Designing a minibinder against a Phage-Barnase-EndoU-ColicinE5/D-RelE like nuclease 4 domain

A surface that mixes aromatic rings with charges of both signs poses a chemical problem: a binder must cover its nonpolar parts while finding partners for any polar groups it takes away from water. The target here, a Phage-Barnase-EndoU-ColicinE5/D-RelE like nuclease 4 domain-containing protein, offers such a surface, largely helical, with tyrosines, acidic side chains and a loop lysine. All structures and binding outcomes below are model predictions, and experiments might show something different.

Target sequence: MDLKEIIQDYHLNFDSKKCKIETGYKQMPFFLVSFTLNDLFHLLGIHKLKTDYRASTWIEAVASDKFVLENYKKHQNYFDIIPRIQNYEFLYEIFYAAKLKVCILEKDLSRNTMKLSVVFYKYDKKKTVVIGLKKDKKRGYFIPATLHVNRNNPYKRYRQTVVTAISWI

Starting minibinder, 72 residues: SERRRQEAQQIANAVLYDASKEDPSIKEFWRKLVRLGHDARRVKALYEEYRHRFDRKVRRVVEEYIRVLEEA

Predicted starting complex, target first:
Amino acid sequence: MDLKEIIQDYHLNFDSKKCKIETGYKQMPFFLVSFTLNDLFHLLGIHKLKTDYRASTWIEAVASDKFVLENYKKHQNYFDIIPRIQNYEFLYEIFYAAKLKVCILEKDLSRNTMKLSVVFYKYDKKKTVVIGLKKDKKRGYFIPATLHVNRNNPYKRYRQTVVTAISWI
Amino acid sequence: SERRRQEAQQIANAVLYDASKEDPSIKEFWRKLVRLGHDARRVKALYEEYRHRFDRKVRRVVEEYIRVLEEA
Repeated sequence: MDLKEIIQDYHLNFDSKKCKIETGYKQMPFFLVSFTLNDLFHLLGIHKLKTDYRASTWIEAVASDKFVLENYKKHQNYFDIIPRIQNYEFLYEIFYAAKLKVCILEKDLSRNTMKLSVVFYKYDKKKTVVIGLKKDKKRGYFIPATLHVNRNNPYKRYRQTVVTAISWI
Repeated sequence: SERRRQEAQQIANAVLYDASKEDPSIKEFWRKLVRLGHDARRVKALYEEYRHRFDRKVRRVVEEYIRVLEEA
């Protein structure tokens, strides 16, 4: 999928929706994830290109061909973005297919430089694909904050929390 | 019940996700299905459009989901 296809797909199947995730942790028996189209700006690492675009103006610029990712091939962060695009389907694996039966909660993230509240990851083909959620302090729900790909597995040793159910509200 | 609906939906989504990796028709159907939410009539109409393209396992799982939606 290219950027236009990803934006259209996310608009149709994630934007303005909420997902309830139930856990085996008694002090957090469930949490809510809220999705907006603007999530893609940080999810795909577009903010690392240091353009003048904001999330909403970037969405419009992709639709109108004012933003073309190929034009940034020489940017040092271009190659960080490509793996994120290639692993967009991990969102479906987590939130629609419910394939991941565990997550890592903030309480168990001893090294948390990105200040994530919840981590989902998979190790596949010698790569670790990660989706990190952050808590919206004003509203109390979580939002998708990053999708990234590492060559090692930095989350291998963290304590995991069981995900008992996933449902769409 | 709401729990029964959620369980049937999760089973269907897991099967459809796996099948969608190998079959573009299942991928197309599943992307449309997740947009319809819990509308039994619309889900059934979408299924009838695509059912001739599916194997028995996919048909059984989607039909069970529809049956549970119709009970609500």

The binder starts with two helices on the target. From helix 1, Q6 and Q10 rest against target S167 and A98, binder N13 hydrogen-bonds to the backbone of target Y96, Y17 lies across target E93, A97 and K99, and D18 pairs with K99. From helix 2, K27 and R31 meet the target's acids, W30 covers target Y92 and Y96, and V34 and R35 sit against the target's own N13. Each step modifies the best design so far, and only improvements are carried forward.

The first step makes Q10Y and Y17F in helix 1. Once both are in place, the binder is predicted to bind much more loosely. Originally Q10 touches target A98, and the Y17 hydroxyl hydrogen-bonds to target E93. Phenylalanine lacks that hydroxyl, and tyrosine adds bulk at position 10. Either could be costly, but the variant has no reliable modelled placement, and the two effects cannot be separated.

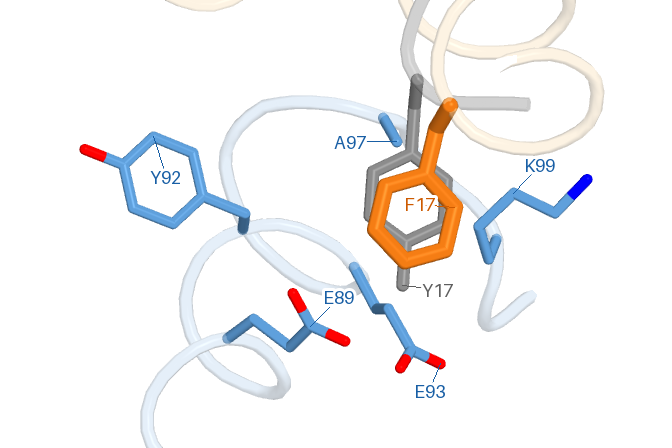
Binder Y17F near target Y92, E93, A97 and K99, with the old side chain gray, the new one orange and target residues blue. In every panel, a dashed line is a polar contact in that particular model; the text counts only contacts that most of the models share.

Grafting R35K onto the starting design greatly loosens its predicted grip. In helix 2, R35 lies against target L12 and N13, whereas the lysine variant cannot be docked with confidence. Since the positive charge is conserved, arginine's reach or its broad guanidinium group probably matters here.

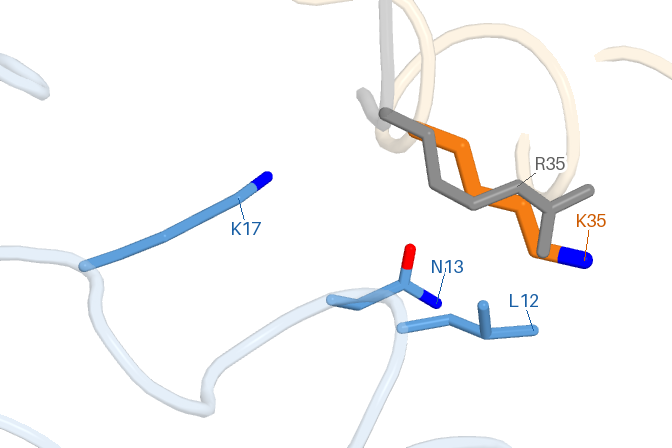
Binder R35K beside target L12, N13 and K17.

A14S, in helix 1, seems to enhance predicted affinity. Alanine only grazes target A97 and K99, while serine hydrogen-bonds to K99, plausibly because it supplies a polar partner with little added bulk. A salt bridge also appears between binder R3 and target E22. A14S is carried forward.

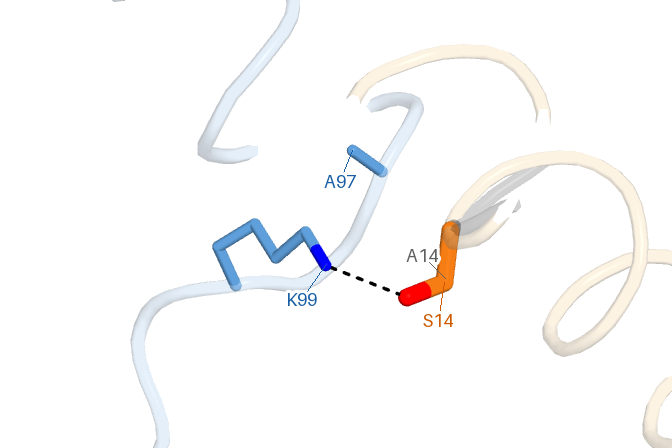
Binder A14S with target A97 and K99.

The binder bearing R3K and R31E is predicted to fall far short of the best design so far. Beforehand, R3 pairs with target E22, and R31 bridges target D9 and E89 while leaning on Y92. No dependable bound structure emerges afterwards. A glutamate between two acids should be repelled, making R31E the likelier culprit, although this step does not isolate it.

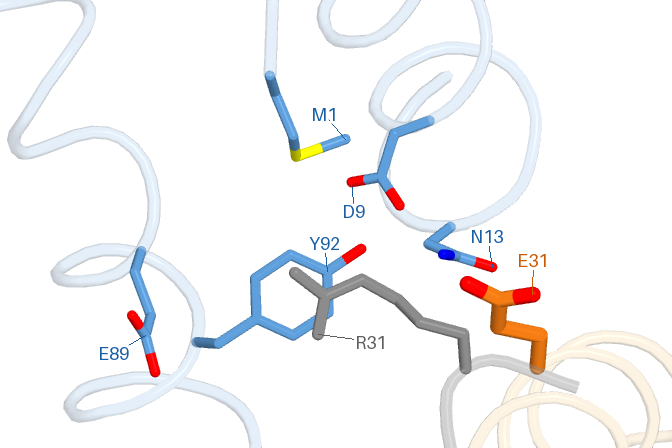
Binder R31E among target D9, N13, E89 and Y92.

R3V with R35K, compared with the best design so far, produces much looser computed binding. Valine gives up the salt bridge to target E22. Lysine still touches target L12 but lacks the hydrogen bond that R35 now makes to target N13. Both losses may contribute, though R35K was already damaging alone.

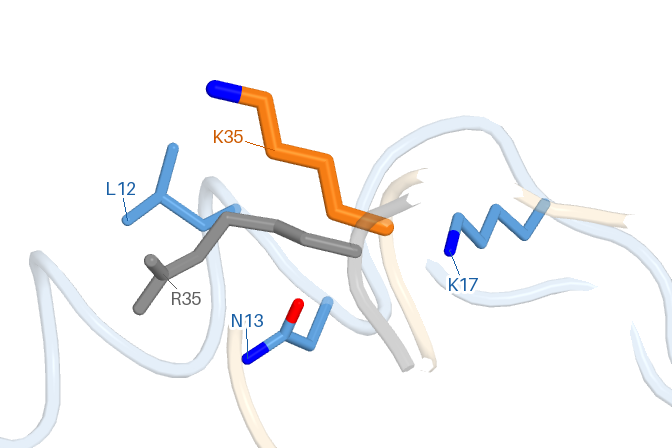
Binder R35K and the neighbouring target residues L12, N13 and K17.

With R5E and Q6E introduced into helix 1, the binder is expected to bind about as before. Position 5 has no lasting target contact with either side chain, and E6 merely brushes target S167, where glutamine sat more closely. This edge of the interface appears tolerant, but neither substitution is kept.

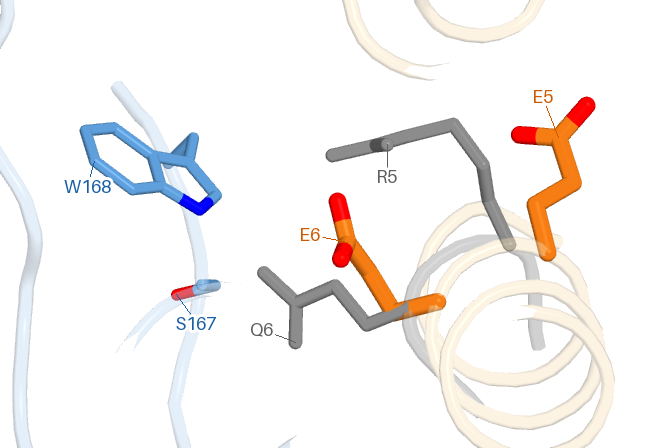
Binder R5E and Q6E, with target S167 and W168.

Adding D18Y to the best design so far sharply weakens its modelled hold. Aspartate in helix 1 forms a salt bridge with target K99, and the tyrosine variant finds no convincing position on the target. Lost charge pairing, perhaps compounded by a bulky ring, is a reasonable explanation.

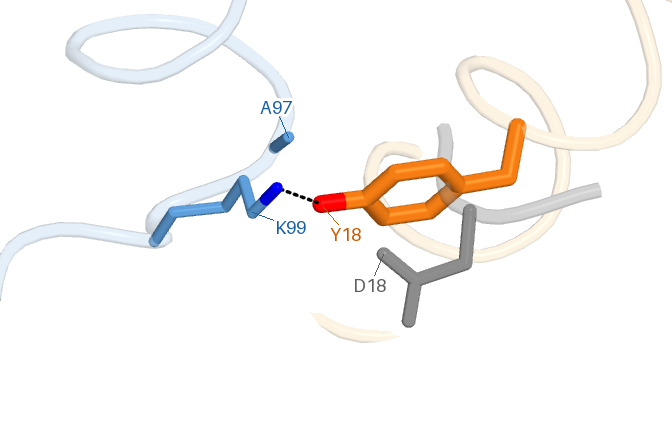
Binder D18Y near target A97 and K99.

W30Y appears to diminish predicted affinity greatly. Tryptophan in helix 2 spans target Y92 and Y96, but tyrosine reaches only Y92, and a new contact between binder Y17 and Y92 does not make up for it. The larger indole ring system seems better suited to covering this aromatic patch.

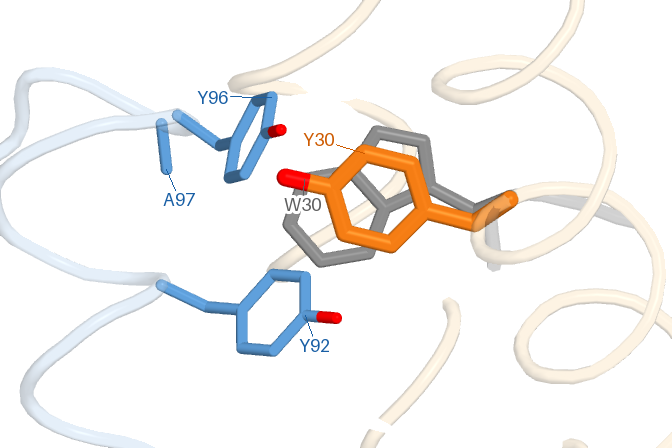
Binder W30Y against target Y92, Y96 and A97.

The binder carrying K27Y underperforms the best design so far in the predictions. Its helix 2 salt bridge to target E89 becomes a hydrogen bond, and binder R35 loses its bond to target N13. A neutral hydroxyl is apparently a poorer partner for this acid than a positive charge.

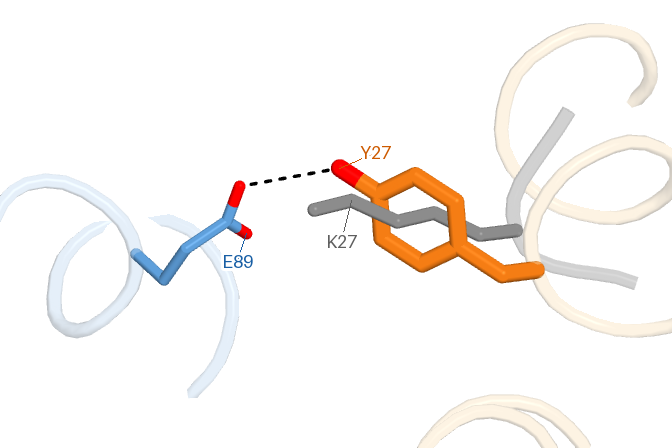
Binder K27Y facing target E89.

V34I and R56E together give tighter predicted binding than the best design so far. In helix 2, isoleucine keeps valine's contacts with target N13 and Y96 and also reaches Y92. Position 56, in helix 4, makes no stable contact before or after, so better filling at position 34 is the likelier cause, though unproven. Binder S14 also gains a backbone hydrogen bond with target K99, while the bridge from R3 to target E22 disappears, suggesting it is dispensable. Both substitutions join A14S.

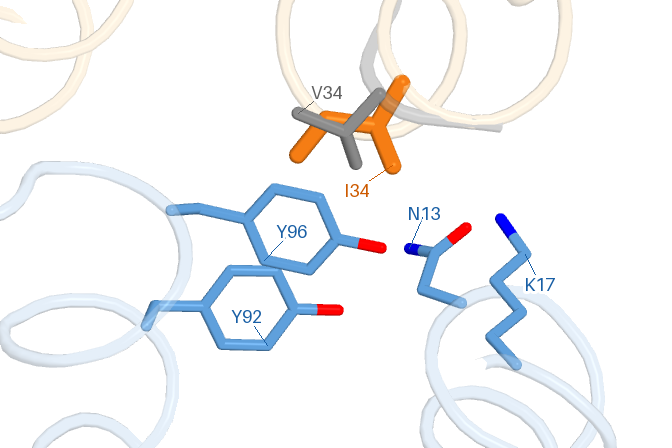
Binder V34I amid target N13, K17, Y92 and Y96.

Once N13T and S14N are made in helix 1, the binder is modelled to bind far more loosely. Threonine preserves the hydrogen bond to the backbone of target Y96. Asparagine keeps the bonds to target K99 and adds one to the backbone of A97. Elsewhere, binder R3 regains target E22, and R31 loses its hydrogen bond to target Y92. These contacts do not readily explain so large a decline.

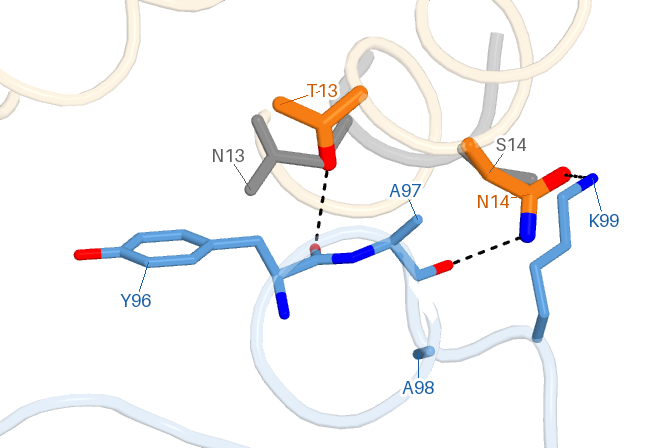
Binder N13T and S14N along target Y96, A97, A98 and K99.

Placing I34M on the best design so far greatly loosens its computed grip. Methionine touches the same target residues, N13, Y92 and Y96, and adds a backbone hydrogen bond with target K17, so no lost contact accounts for the result. Perhaps a long, flexible chain fits less well than compact, branched valine or isoleucine.

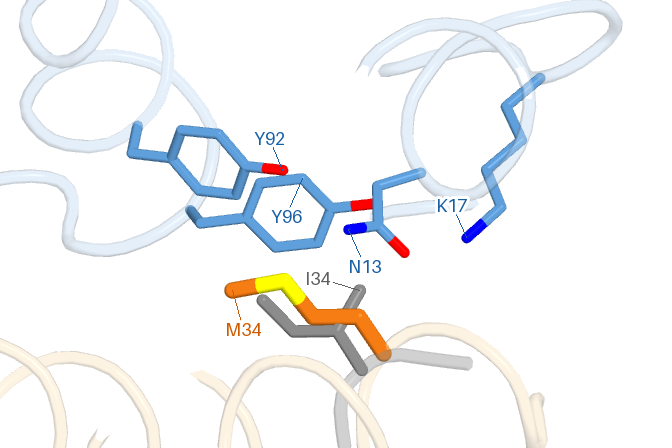
Binder I34M with target N13, K17, Y92 and Y96.

D18V seems to reduce predicted affinity. The salt bridge to target K99 gives way to a glancing contact, and binder S14 loses its backbone hydrogen bond with that lysine. Both valine and tyrosine fare worse than aspartate, which points to the missing negative charge as their shared problem.

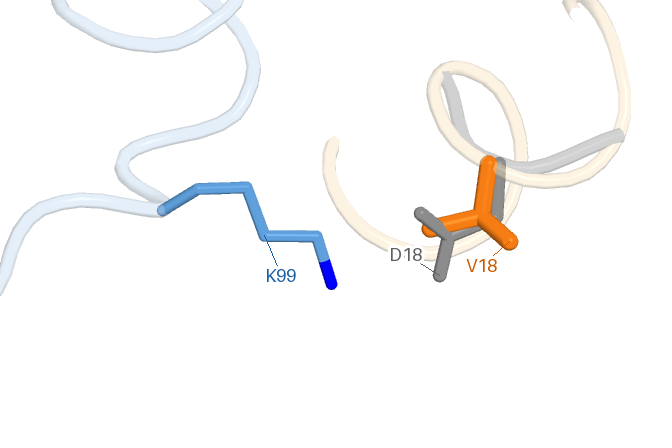
Binder D18V next to target K99.

The binder bearing F54L is predicted to outperform the best design so far. Neither side chain at this loop position holds a contact with the target, although binder R31 now also nestles against target D9. A subtle adjustment of the binder's fold is possible, but the contacts leave the cause open. F54L is retained.

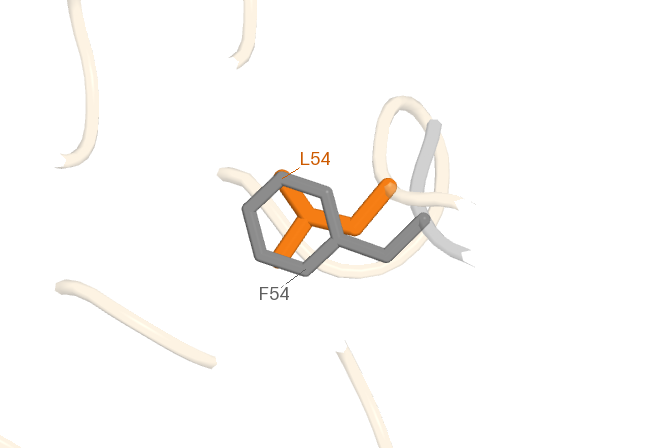
Binder F54L, with no target residue near enough to be drawn.

W30L, set against the best design so far, produces looser predicted binding. Where tryptophan covers target Y92 and Y96, leucine maintains contact with neither. As with W30Y, a smaller side chain seems unable to span the patch, and tryptophan stays.

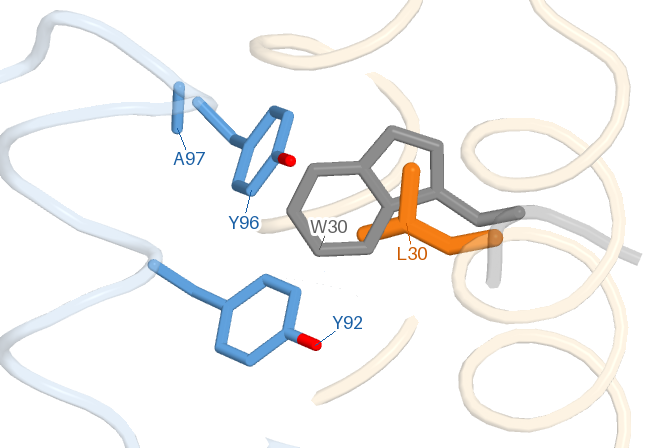
Binder W30L near target Y92, Y96 and A97.

The best design overall carries A14S, V34I, F54L and R56E. It is predicted to bind far better than the starting design, with a confidently modelled interface.

Final sequence: SERRRQEAQQIANSVLYDASKEDPSIKEFWRKLIRLGHDARRVKALYEEYRHRLDEKVRRVVEEYIRVLEEA

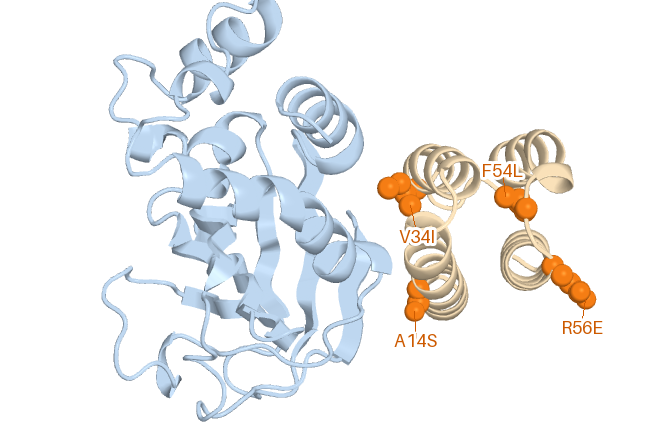
The final complex, with the target pale blue, the binder pale orange and the side chains that differ from the start as orange spheres.

The predictions favor a binder that covers the target's tyrosines and matches the charges around them. On helix 2, that means tryptophan at position 30 across target Y92 and Y96, with a compact branched residue such as isoleucine at 34. Around these sit lysine at 27 for target E89, arginine at 31 for target D9 and E89, and arginine at 35 against target L12 and N13. On helix 1, serine at 14 and aspartate at 18 engage target K99. Asparagine at 13 bonds to the target backbone and tyrosine at 17 to target E93, although neither was varied alone. Away from the interface, leucine is preferred to phenylalanine at 54.

The same predictions argue against shrinking binder position 30, neutralizing 18 or 27, putting methionine at 34 or lysine at 35, and probably placing an acid at 31. They also caution against choosing a substitution just because it adds a hydrogen bond, since shape and charge appear to matter at least as much on this surface.